The starting design is a 94-residue helical minibinder that has no reliably predicted way of sitting on its target, the phosphocarrier protein of [Clostridium] aminophilum. All structures and binding outcomes here are computed, not measured.

Target sequence: MISEQVILGVPEGLHLRPANRLCNIAIGFQSSITFRVRESDYNAKSVLSTLGACIRFGDTFEIRCDGPDEQEALKAMCEAVRGELT

Starting binder sequence: SLSKEELIDELIELLDEIEEEVDKKEDNEEQKKRLKEAIKKVKESIKKAKSMSPEELKELVSILKLVLSEVKNFYTFFSKLIIIFFQFILAELQ

Each round alters the best design so far, called the reference, and is compared with it.

## Round 1: L60Y

Variant L60Y is predicted to enhance affinity. With tyrosine replacing leucine in helix 3, the binder settles into a defined pose. Tyr60 only grazes target Leu16 and Arg17, so direct contacts explain little of the gain. This variant becomes the reference.

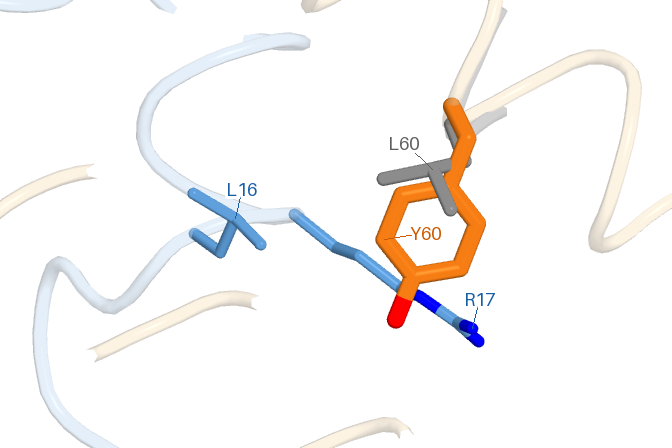
L60Y near target Leu16 and Arg17, with the old side chain gray, the new one orange and target residues blue. In every panel, a dashed line is a polar contact in that particular model; the text goes by what most predictions agree on, which may be fewer bonds.

## Round 2: F78E

F78E versus the reference: equivalent predicted binding. In binder helix 4, Phe78 rests against target Ser46, Leu48 and Ser49. Glutamate makes no lasting contact, and binder Leu81 also loses target Leu48, so this packing seems dispensable here. The reference keeps Phe78.

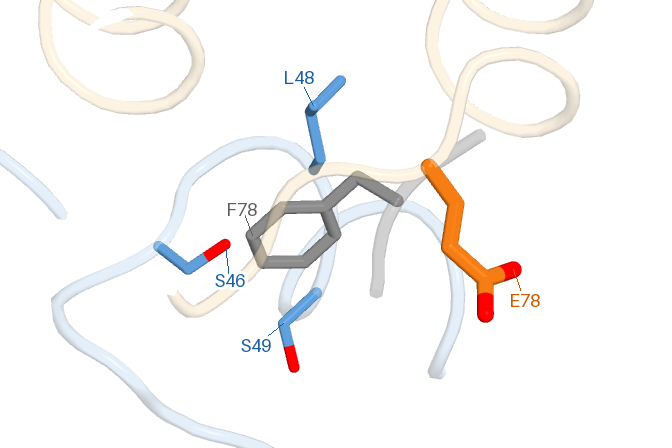
F78E with target Ser46, Leu48 and Ser49.

## Round 3: S62T

S62T, placed in the reference, shifts modelled binding unfavorably. Ser62 in binder helix 3 hydrogen-bonds to target Asn20 and Asn24, whereas with threonine the pose becomes uncertain. The hydroxyl survives, so the added methyl may crowd the site or suit the helix poorly. Ser62 stays.

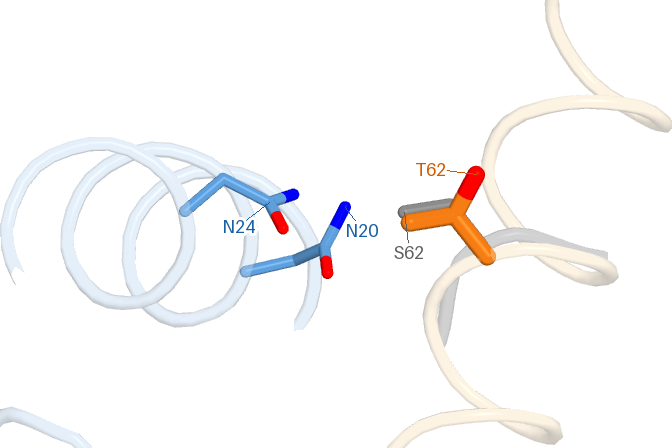
S62T with target Asn20 and Asn24.

## Round 4: E70Y

For E70Y, the predicted outcome is a large loss of affinity. Glu70 in binder helix 3 lies against target Ser46 and Leu48, hydrogen-bonding to Ser46 and the backbone of Val47 and Leu48. A target loop enters a helix there, a setting that often suits a carboxylate. Bulky, neutral tyrosine leaves no dependable pose and is dropped.

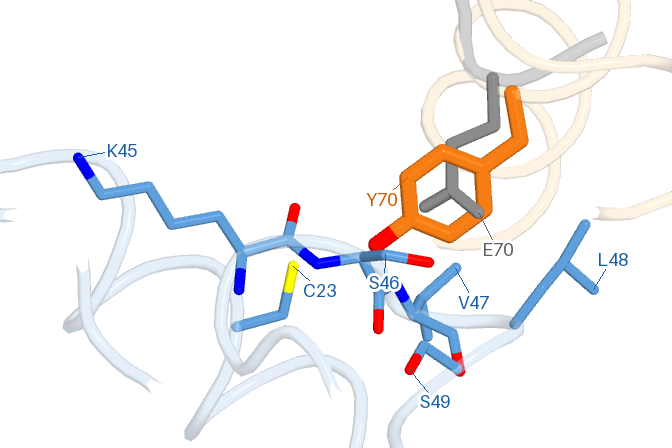
E70Y laid onto the earlier design's pose, near target Ser46, Val47 and Leu48.

## Round 5: E70Q

E70Q is flagged for a large predicted affinity loss. Glutamine has nearly the shape of glutamate, yet the pose held by bonds to target Ser46, Val47 and Leu48 is no longer secure. This suggests that the negative charge itself matters. Glu70 stays.

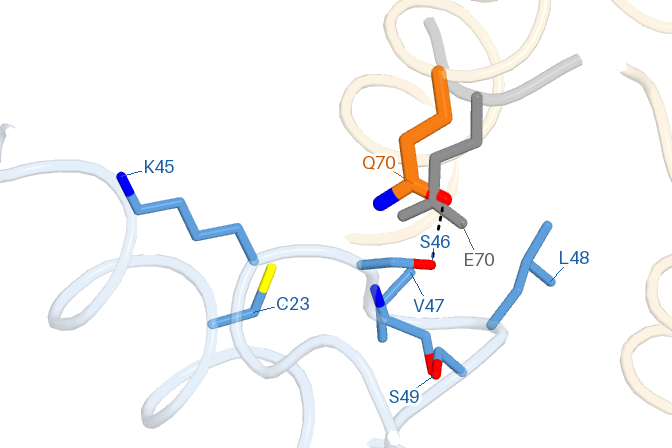
E70Q with target Ser46, Val47 and Leu48.

## Round 6: I63N/L81E

Introducing I63N/L81E sharply decreases computed affinity. In the reference, binder Ile63 presses on target Leu16 and Asn20, and binder Leu81 on target Leu48. The variant has no clear placement, plausibly because polar groups cover those leucines poorly, though neither change is isolated. Both are discarded.

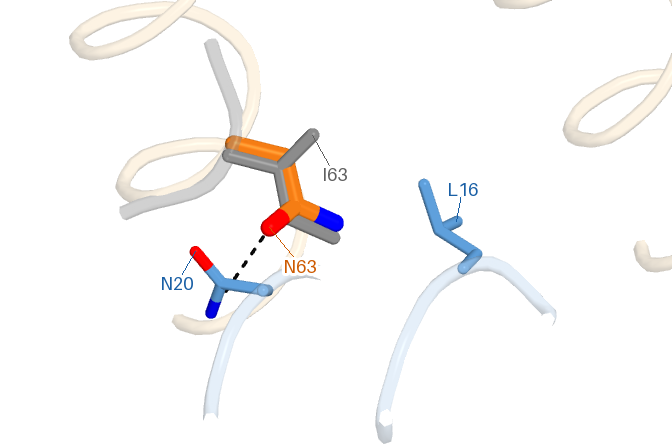
I63N with target Leu16 and Asn20.

## Round 7: E56S/Y60H/F85S

Variant E56S/Y60H/F85S is predicted to lower affinity. It removes binder Glu56's salt bridge to target Arg17, replaces the lightly touching Tyr60, and takes the Phe85 ring off target Leu16 and Leu48. The pose becomes unreliable, and any of these changes could contribute. None is kept.

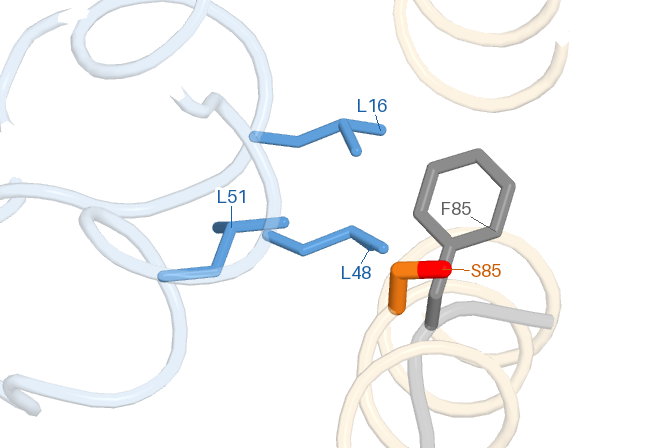
F85S with target Leu16, Leu48 and Leu51.

## Round 8: I63V/I89L

I63V/I89L versus the reference: stronger predicted binding. Binder Val63 retains isoleucine's contacts with target Leu16 and Asn20 and adds Val47. In binder helix 4, Leu89 sits against target Leu16, which Ile89 only brushes. A closer hydrophobic fit is the likely reason, and both changes carry forward.

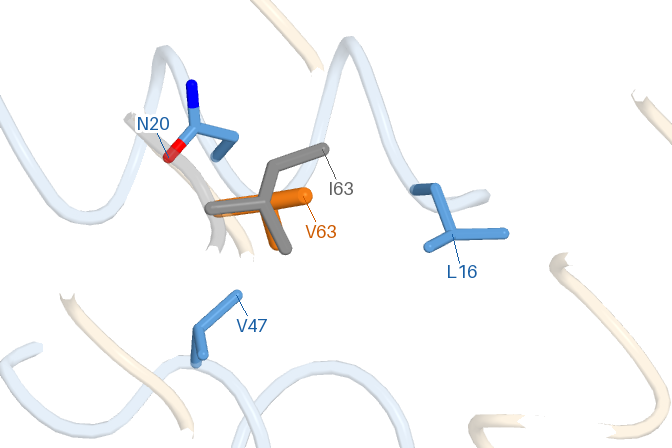
I63V with target Leu16, Asn20 and Val47.

## Round 9: E59A

Placing E59A in the reference weakens modelled binding. Glu59 in binder helix 3 lies along target Arg17 and forms salt bridges with Arg17 and Arg21. Alanine merely skims target Asn20, so lost charge pairing probably explains the decline. Glu59 stays.

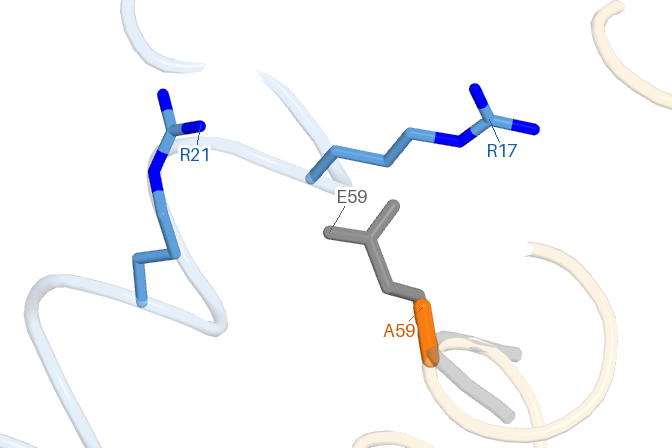
E59A with target Arg17 and Arg21.

## Round 10: E70Y/F78L/E92D

For E70Y/F78L/E92D, the prediction is a large loss of affinity. No settled pose remains to support binder Glu70's former site around target Ser46, Phe78's on target Leu48 and Ser49, or Glu92's faint contact with target Leu16 and Arg17. Given round 4, E70Y could account for this alone. The reference stands.

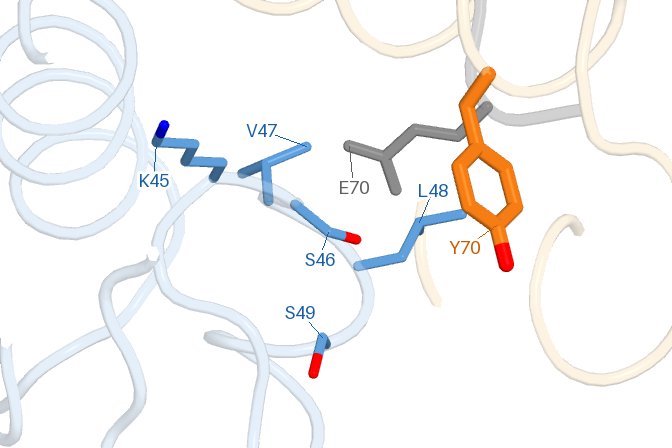
E70Y with target Ser46, Val47 and Leu48.

## Round 11: E56D/L89F/E92W

E56D/L89F/E92W is flagged as roughly neutral for predicted affinity. Binder Asp56 keeps the salt bridge to target Arg17, Phe89 stays on target Leu16, and Trp92 covers both residues more fully than Glu92. Meanwhile binder Val67 and Phe78 lose their packing around target Leu48, so gains and losses may cancel. The changes are not adopted.

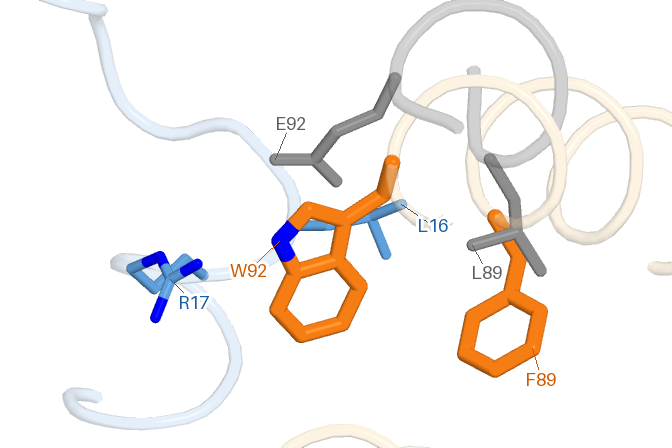
E92W and L89F with target Leu16 and Arg17.

## Round 12: E70D

Introducing E70D increases computed affinity. Like glutamate, binder Asp70 hydrogen-bonds to target Ser46 and the backbone of Val47 and Leu48, while binder Val63 loses target Val47. These contacts do not explain the gain, though a shorter side chain may hold the carboxylate in place at less cost in flexibility. Asp70 enters the reference.

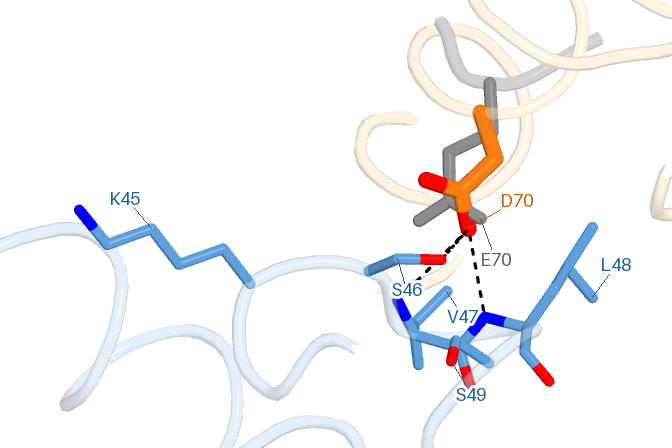
E70D with target Ser46, Val47 and Leu48.

## Round 13: Q87N/L90I

Variant Q87N/L90I is modelled as affinity-lowering. Neither helix 4 position touches the target consistently, before or after. Yet binder Tyr60 loses a hydrogen bond and Glu92 a salt bridge to target Arg17, and binder Leu89 leaves target Leu16 as binder Phe88 meets it. The effect appears indirect, and the pair is dropped.

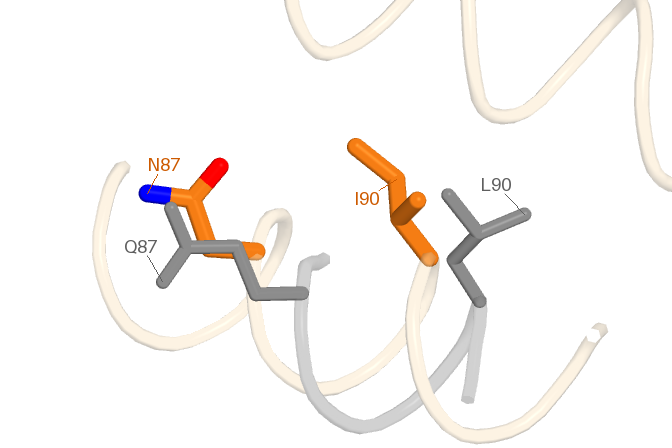
Q87N and L90I, with no target residue close enough to draw.

## Round 14: N28H/K47R/V67A

N28H/K47R/V67A versus the reference: weaker predicted binding. Binder positions 28, in a loop, and 47, in helix 2, make no lasting target contact in either form. Binder Val67 fits against target Leu48, whereas alanine hardly reaches target Val47 and Leu48, and binder Phe78 loses target Ser49. V67A is the likeliest cause but is not isolated. None carries forward.

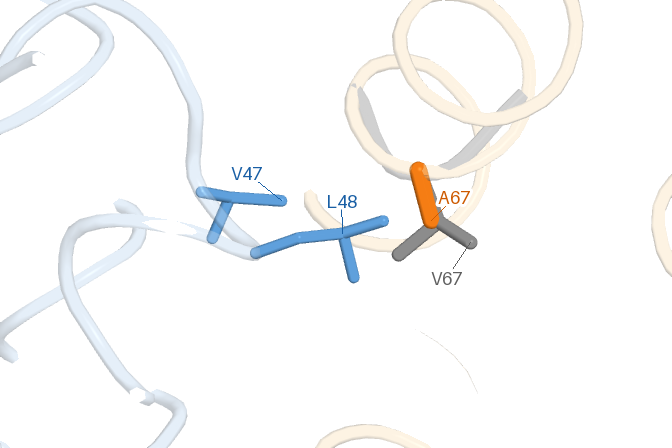
V67A with target Val47 and Leu48.

## Round 15: E59R

E59R, placed in the reference, shifts modelled binding very unfavorably. Salt bridges to target Arg17 and Arg21 give way to a positive charge beside Arg17. Binder Tyr60 and the Val63 backbone lose hydrogen bonds to target Arg17 and Asn20 respectively, and binder Leu89 leaves target Leu16. Repulsion plausibly makes this costlier than alanine. Glu59 stays.

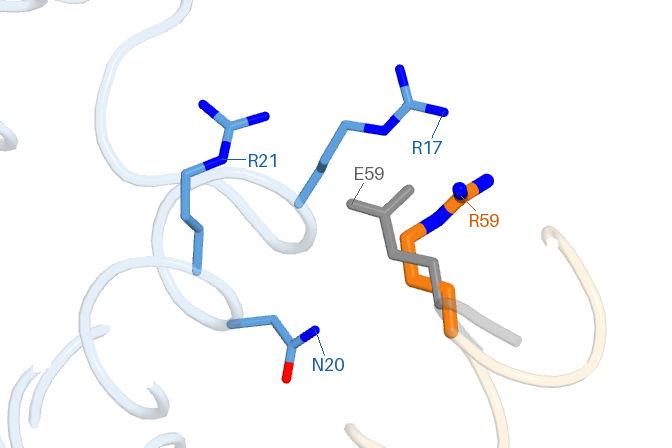
E59R with target Arg17, Asn20 and Arg21.

## Round 16: L90I

For L90I, the predicted outcome is a loss of affinity. Neither side chain engages the target, but binder Tyr60 again loses its bond to target Arg17, and Leu89 its hold on target Leu16. These losses therefore do not require Q87N. Branching near the backbone may shift helix 4. Leu90 stays.

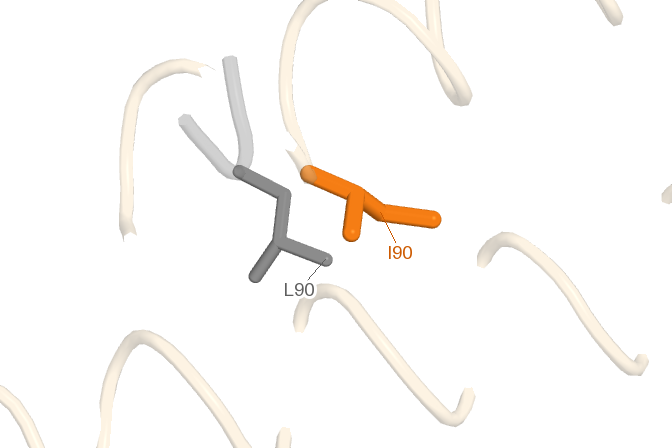
L90I, with no target residue close enough to draw.

## Round 17: L89I

L89I is flagged for an expected affinity loss. Binder Ile89 still meets target Leu16, but the binder's Glu59, Tyr60 and Val63 backbone lose polar links to target Arg21, Arg17 and Asn20 respectively. This reverses part of round 8 and suggests that leucine helps seat the wider interface. Leu89 stays.

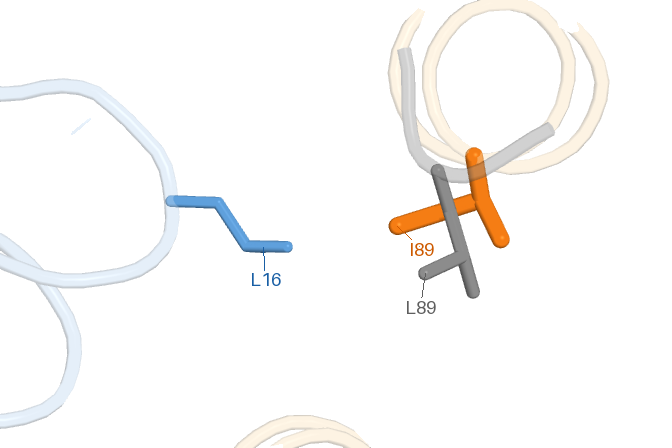
L89I with target Leu16.

## Round 18: L64I/I82L/F88M

Introducing L64I/I82L/F88M increases computed affinity. Binder Met88 settles on target Leu16, where Phe88 has no consistent contact, while binder Val63 gives up Leu16. Binder position 64 remains off the interface, and 82 still only grazes target Leu48. Flexible methionine may fit better, but its share cannot be separated. All three changes are kept.

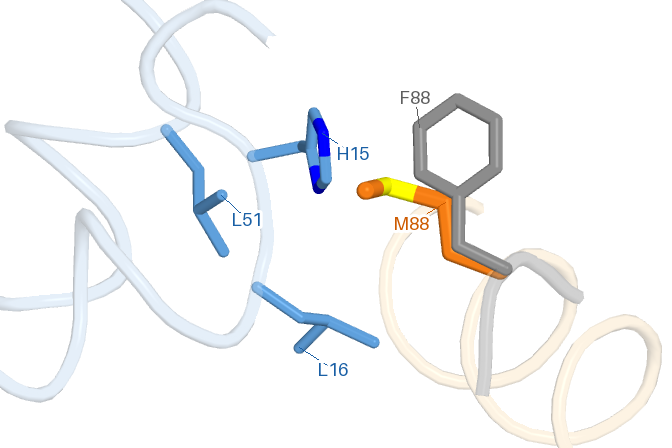
F88M with target His15, Leu16 and Leu51.

## The resulting design

The best design overall comes from round 18 and carries L60Y/I63V/L64I/E70D/I82L/F88M/I89L. It is predicted to bind far better than the start, through a confidently modelled interface on helices 3 and 4.

Final binder sequence: SLSKEELIDELIELLDEIEEEVDKKEDNEEQKKRLKEAIKKVKESIKKAKSMSPEELKEYVSVIKLVLSDVKNFYTFFSKLLIIFFQMLLAELQ

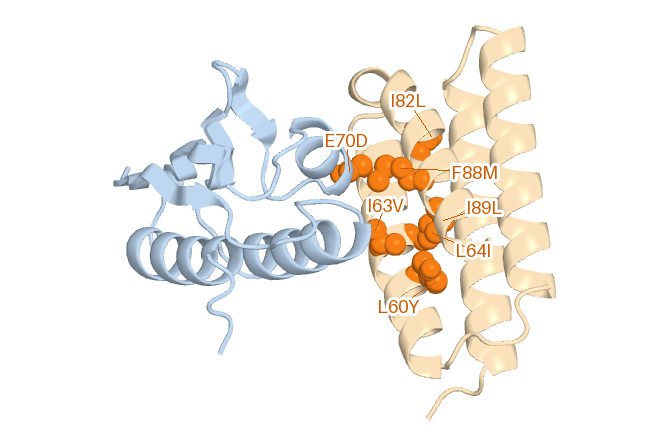
The final complex, with the target pale blue, the binder pale orange and side chains that differ from the start as orange spheres.

## What this target wants

The predictions favor a hydrophobic face flanked by acidic anchors. Binder position 70 needs a carboxylate, preferably aspartate, for target Ser46 and the backbone of Val47 and Leu48. Position 59 favors glutamate against target Arg17, which binder Tyr60 and Glu92 also engage. Serine is preferred over threonine at binder position 62, facing target Asn20 and Asn24.

Between the anchors, nonpolar side chains are favored. Binder Val63 and Leu66 meet target Asn20, with Leu66 also reaching target Cys23 and Val47. Binder Val67 and Phe85 cover target Leu48, and Phe85 and Met88 cover target Leu16. Binder Phe78 appears more tolerant of replacement.

The predictions argue against neutral residues at binder position 70, removing or reversing the charge at 59, and isoleucine at 89 or 90, even though 90 lies off the interface. Polar or much smaller residues at 63, 67, 81 and 85 also look unfavorable, although that evidence comes only from combined changes.